Client: A lone histidine sits among the hydrophobic and charged side chains of this largely helical site on a DUF2730 domain-containing protein.

The target sequence is: MIEIFEFIQKHWVIVAAIAGSVWTYFWLTMDSKYAKKSDVATLVESIKGNDKRLTSVETKLENLPTSEDLAKIQILMTEIKGETKSTHTQVQAMSHQVALLIEAKVLNKE

The starting minibinder, 66 residues long, is: DEEIAALLIEMSGVLEEIAETIDEFDRAVDSGDPDPEALRRIVRRLSSLGRRQQRLIPELQEAVDS

The predicted pose of the binder on its target:
């Protein structure tokens, strides 16, 4: 009789909460090169999306724009701004994680 | 790690300038008498910021990989 399986069946919500907390703690506190590579890949995709939007804006402005064209450009600008702010938040989080790693390294050399 | 931190700070600054430049564009359009050449100038500045952002990506990727 495997008592570990019986414990999990009776208390699976508690076991899941503990496992979820450990997973969350790992992601929030233990940074790695592989996490940094994933974060950079997300930045690359955001920047590529904004580059496409900006190219469309440039094309629409090369001709004499109508009021309708300006409204479409402002919609694109709103999309670029929203993605830019989301990316800025991600970059600040990455910068904070790197600053913590640098501080830990300095303190360990004491 | 210090190289990565410096690149992220520069990226953050570029992103802030992009958001501010978009606000400048929107104010110029909303002023009620936008000069098309003034609008093109703002977008050319935005394009320059975008190119700087694109140049930072390979530097950041290399720094992370090293």
């Amino acid at each position: 009789m495997i008592e570990i399986f019986e414990f999990i069946q009776k208390h699976w919500v508690i076991v899941a909460a503990i496992a979820g907390s450990v997973w969350t703690y790992f992601w929030l506190t233990m940074d790695s090169k592989y996490a940094k590579k994933s974060d950079v890949a997300t930045l690359v995709e955001s920047i590529k999306g904004n580059d496409k939007r900006l190219t469309s804006v440039e094309t629409k402005l090369e001709n004499l724009p109508t009021s309708e064209d300006l409204a479409k450009i402002q919609i694109l600008m709103t999309e670029i701004k929203g993605e830019t702010k989301s990316t800025h938040t991600q970059v600040q989080a990455m910068s904070h994680q790197v600053a913590l790693l640098i501080e830990a390294k300095v303190l360990n050399k004491e | 790690d210090e190289e990565i931190a410096a690149l992220l700070i520069e990226m953050s600054g570029v992103l802030e300038e992009i958001a501010e430049t978009i606000d400048e564009f929107d104010r110029a359009v909303d002023s009620g008498d936008p000069d098309p050449e003034a609008l093109r100038r703002i977008v050319r500045r935005l394009s320059s910021l975008g190119r700087r952002q694109q140049r930072l990506i390979p530097e950041l990727q290399e720094a992370v990989d090293s």

How does the binder meet that histidine and its surroundings?

Consultant: Every structure and outcome here is a computed prediction, with no experimental check. The histidine is target H88, which hydrogen bonds to S12 and E16 in the binder's first helix. That helix also lays L8, L15, I22 and F25 along the target from I73 to S95. The second helix sets V43, L46, I57 and L60 mainly against the target stretch from V40 to L61. Each step edits the parent, meaning the best binder so far.

Client: The first step is P36H, in the second helix, where the proline only grazes target L64. What happens?

Consultant: Computed binding goes up, and P36H joins the parent. The histidine rests against target L61, N63, L64 and P65, and hydrogen bonds to the backbone of L61 and N63. Binder R40 gives up its own bond to N63. A larger, polar ring probably suits this spot because backbone groups become available where the target helix turns into a loop.

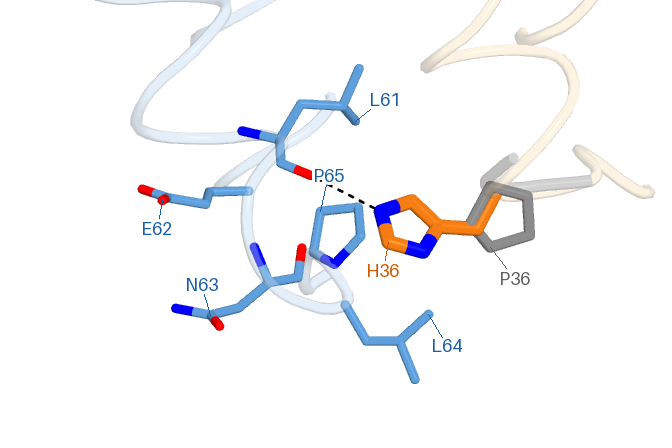
P36H beside target L61, N63, L64 and P65, with the old side chain gray, the new one orange and target residues blue. Here and below, any dashes link polar atoms that lie close in one sampled model; the text follows the consensus of the predictions, so the two can differ.

Client: What about S12A/D65N? The serine hydrogen bonds to target H88, and the aspartate forms a salt bridge with target K37.

Consultant: Predicted binding is about the same, so the parent stays. A12 just brushes target H88 and V91, and N65 hardly reaches target K37. Both polar interactions seem to be worth little, perhaps because water competes for them.

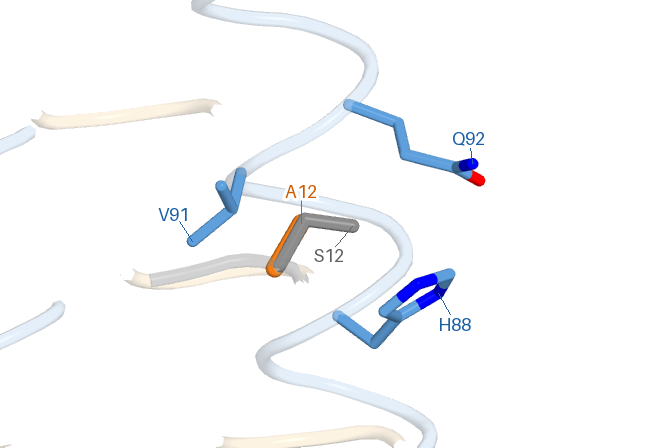
S12A with target H88, V91 and Q92.

Client: Binder I22, in the first helix, lies against target M77, I80 and K81. How does I22Y fare?

Consultant: It is predicted to weaken binding greatly. The tyrosine meets the same residues, while binder E16 loses its hydrogen bond to target H88. The ring may be too bulky to fit without disturbing how the helices lie together.

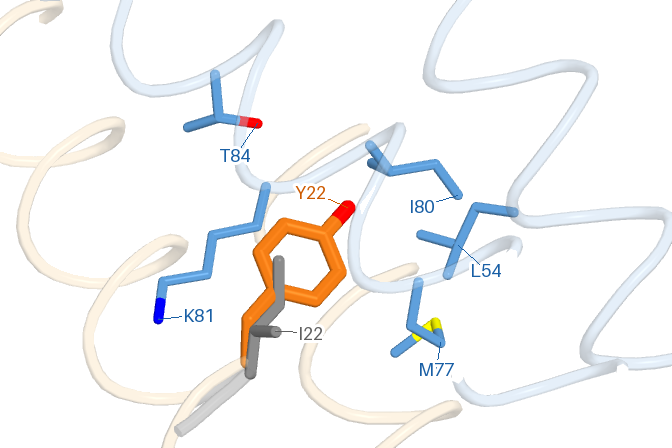
I22Y with target M77, I80, K81 and T84.

Client: In D1F/H36L, the aspartate pairs with target K36 and K105 and touches I102, while the histidine holds the target loop around N63. What follows?

Consultant: Computed binding goes down sharply, and the parent keeps both residues. The binder has no reliable placement, so there are no new contacts to interpret. Both edits remove polar interactions, but their effects cannot be separated.

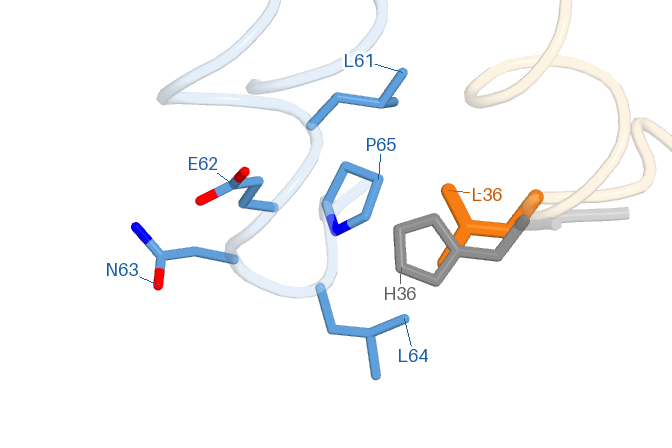
H36L with target L61 through P65.

Client: And L15N? This leucine, midway along the first helix, nestles among target T84, T87, H88 and V91.

Consultant: A large reduction in affinity is expected. The binder takes a different pose, with N15 hydrogen bonding to target S46 and N50 and touching I47. The original patch probably needs a nonpolar side chain, since burying an amide without partners is costly.

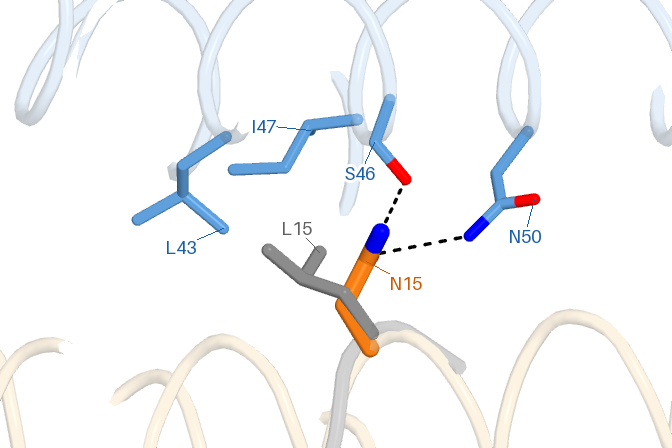
L15N with target L43, S46, I47 and N50, the old binder laid onto the new pose.

Client: A19N/L46W changes both helices. The alanine skims target T84, and the leucine sits against target L54 and M77. What is the result?

Consultant: The pair is predicted to diminish binding severely. No dependable pose emerges, so contacts cannot explain it. Both side chains grow, which makes crowding plausible, though either could be responsible.

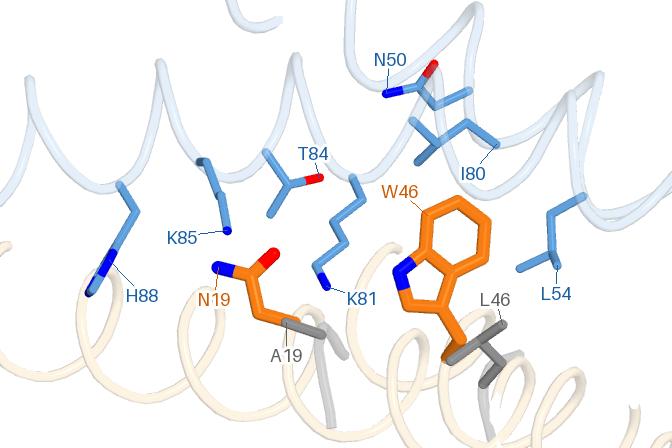
L46W and A19N with target N50, L54, I80, K81 and T84.

Client: What does L15S do in place of the leucine that meets target T84, T87, H88 and V91?

Consultant: Computed binding goes far down. Of those partners, serine keeps only H88. Binder Q54 gains contact with target D51, but binder D1 leaves target I102 and binder E16 loses its hydrogen bond. Together with L15N, this suggests that leucine's hydrophobic bulk anchors the interface.

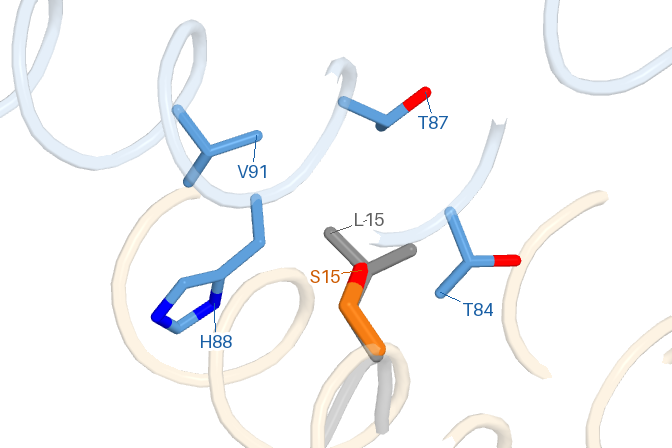
L15S with target T84, T87, H88 and V91.

Client: In the second helix, I57 presses against target V44 and I47. How about I57A?

Consultant: That edit is expected to reduce affinity substantially. Alanine scarcely reaches either residue, and binder H36 loses its packing against target L61, although binder Q54 again gains contact with target D51. A methyl group is probably too short to cover this hydrophobic patch.

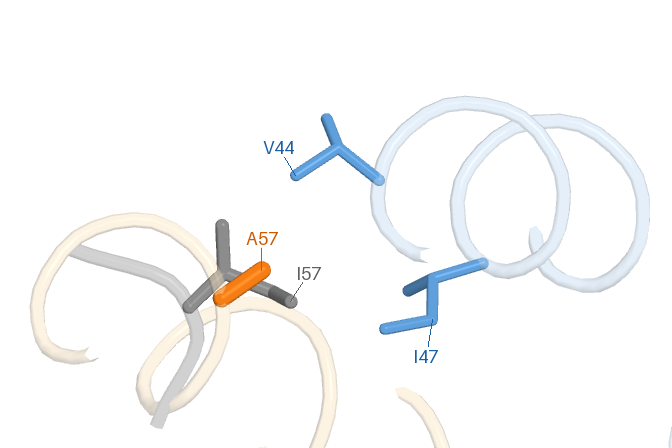
I57A with target V44 and I47.

Client: A19S/I57E replaces that same isoleucine, along with the alanine that skims target T84. Where does it lead?

Consultant: To much weaker predicted binding. S19 lightly touches target K81, T84 and K85. E57 leaves target V44 and I47 and only grazes target A17, suggesting a rearranged complex, and binder D1, E16 and H36 lose polar contacts. A charge facing a hydrophobic patch is the likely problem, though the serine may contribute.

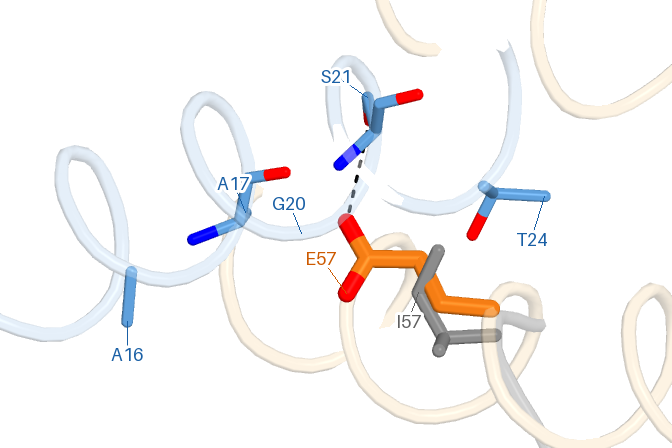
I57E with target A16, A17, G20, S21 and T24, the old binder laid onto the new pose.

Client: Binder Q54 hydrogen bonds to target D51, and binder L60 leans on target V40. What comes of Q54E/L60K?

Consultant: Computed binding goes down steeply, and the complex has no trustworthy pose. On chemical grounds, glutamate could repel target D51, and lysine is a poor partner for valine, but this step isolates neither effect.

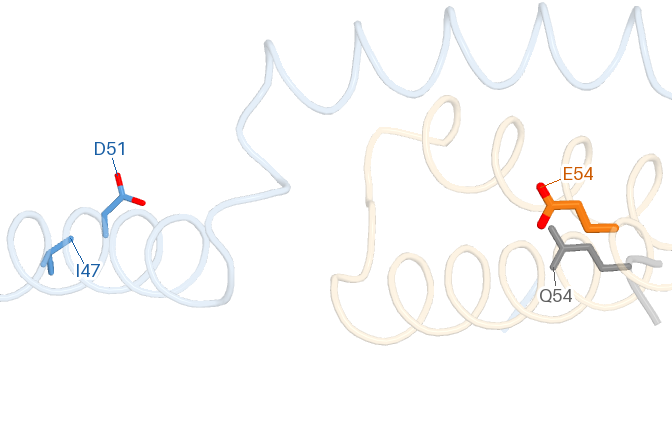
Q54E with target I47 and D51.

Client: Near the binder's C terminus, Q61 touches target V40 and S66 is just within reach of target K33. What does Q61F/S66Y give?

Consultant: It is predicted to weaken binding, though less drastically than the previous step. F61 contacts target V40 and V44, while Y66 finds no lasting partner. The contacts do not explain the decline, but added aromatic surface evidently does not guarantee a gain.

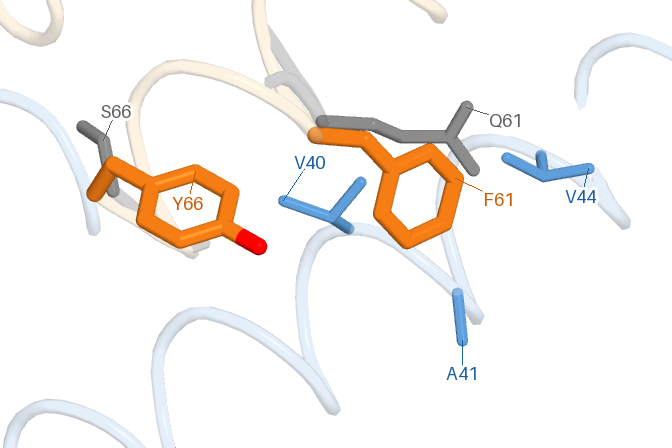
Q61F and S66Y with target V40, A41 and V44.

Client: Take E16L/L60Y. The glutamate lies against target H88 and hydrogen bonds to it, and the leucine meets target V40. How does that compare?

Consultant: Expected affinity is greatly reduced. L16 still touches target H88 but cannot hydrogen bond, and Y60 reaches target M94 as well as V40. Binder L39 loses contact with target L61, and binder D65 loses its salt bridge. The missing hydrogen bond, the larger ring or both could be the cause.

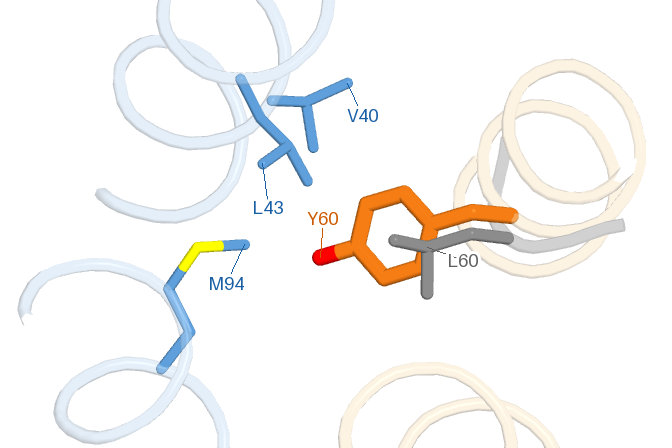
L60Y with target V40, L43 and M94.

Client: What of S12T/F25I? The serine bonds to target H88, and the phenylalanine spans target I73 and M77.

Consultant: Together they are predicted to diminish binding markedly. T12 makes only glancing contact with target H88, V91 and Q92, and I25 keeps target M77 but loses I73. Binder L15 also parts from target T84, and binder L46 from target M77. Losing the ring's reach may loosen the packing, although threonine's branch could also interfere.

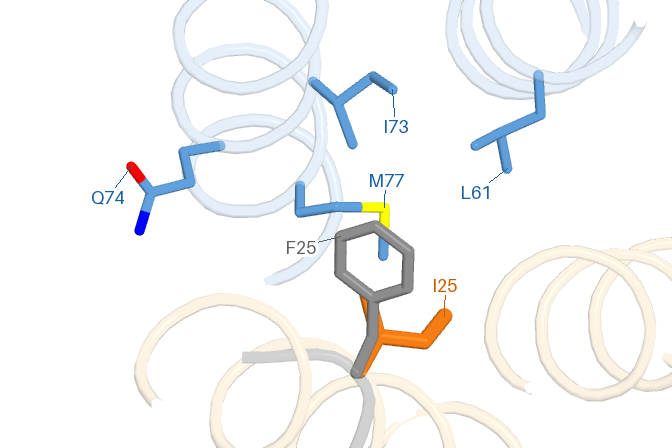
F25I with target L61, I73, Q74 and M77.

Client: D1F/S12T changes that serine again, plus the aspartate beside target K36, I102 and K105. What is predicted?

Consultant: Computed binding goes down by a wide margin. F1 lies against target L101, I102 and K105 without the salt bridges, T12 hardly meets target H88 and V91, and binder V64 loses target K37. Lost charge pairing is a reasonable suspect, but neither edit appears alone, so the blame is uncertain.

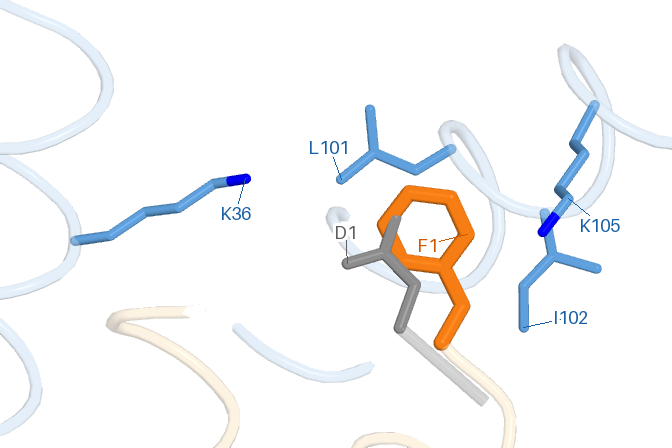
D1F with target K36, L101, I102 and K105.

Client: In I22V/Q54K, the isoleucine contacts target M77, I80 and K81, and the glutamine hydrogen bonds to target D51. How does this step fare?

Consultant: It is expected to enhance affinity, and both edits enter the parent alongside P36H. V22 keeps target M77 and K81 while letting go of I80. K54 lies against target D51 and forms a salt bridge with it. Charge pairing may help, consistent with the decline for Q54E/L60K, and valine may fit easily where tyrosine seems crowded. Neither edit can take the credit alone.

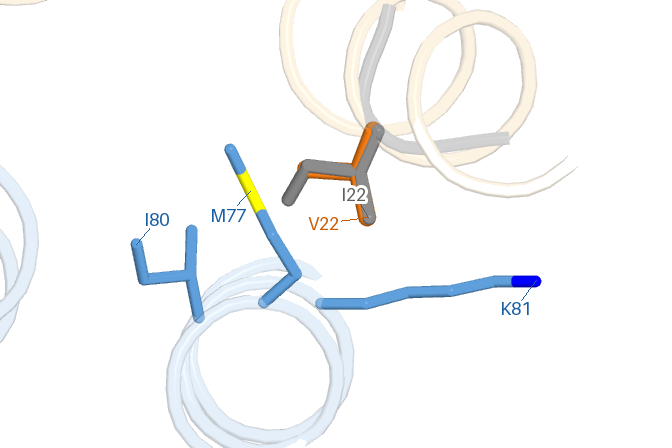
I22V with target M77, I80 and K81.

Client: In this parent, S12 still hydrogen bonds to target H88. What does S12A do by itself?

Consultant: Computed binding is essentially unchanged, and the parent keeps its serine. Alanine only brushes target H88 and V91. As with S12A/D65N, the hydrogen bond appears dispensable.

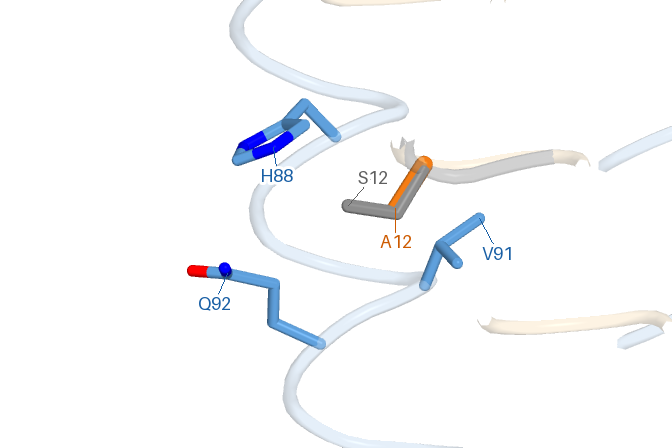
S12A beside target H88, V91 and Q92.

Client: Which design comes out best overall?

Consultant: The one carrying I22V/P36H/Q54K. These edits are predicted to strengthen binding over the start, and the interface is modelled with confidence.

Its sequence is: DEEIAALLIEMSGVLEEIAETVDEFDRAVDSGDPDHEALRRIVRRLSSLGRRQKRLIPELQEAVDS

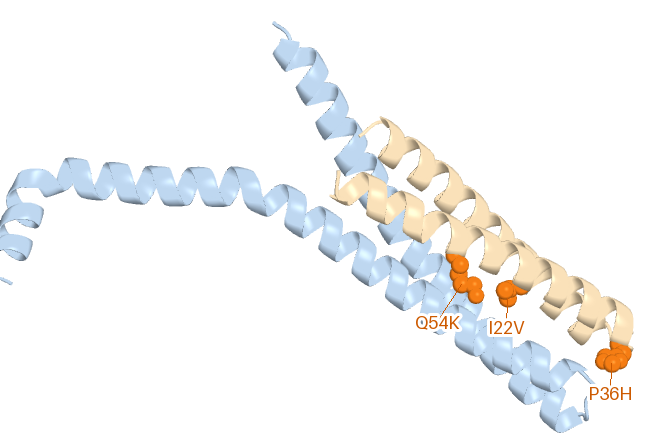
The whole final complex, with the target pale blue, the binder pale orange and the side chains of I22V, P36H and Q54K as orange spheres.

Client: So what does this target want from a binder?

Consultant: The predictions favor a long hydrophobic face with closely fitted side chains. The clearest anchors are binder L15, beside target H88 and V91, and binder I57, against target V44 and I47. Position 22 suits a compact aliphatic residue. Binder F25, L46 and L60 also look worth keeping, though that evidence comes from paired edits.

Around that face, they favor histidine at binder position 36 to engage the target loop's backbone. More tentatively, they favor lysine at 54 opposite target D51, aspartate at 1 near target K36 and K105, and glutamate at 16 beside target H88. Binder position 12 accepts serine or alanine, and 65 appears to tolerate asparagine. They argue against small or polar residues at the anchors, a bulky ring at 22, and adding aromatics simply to enlarge the contact surface.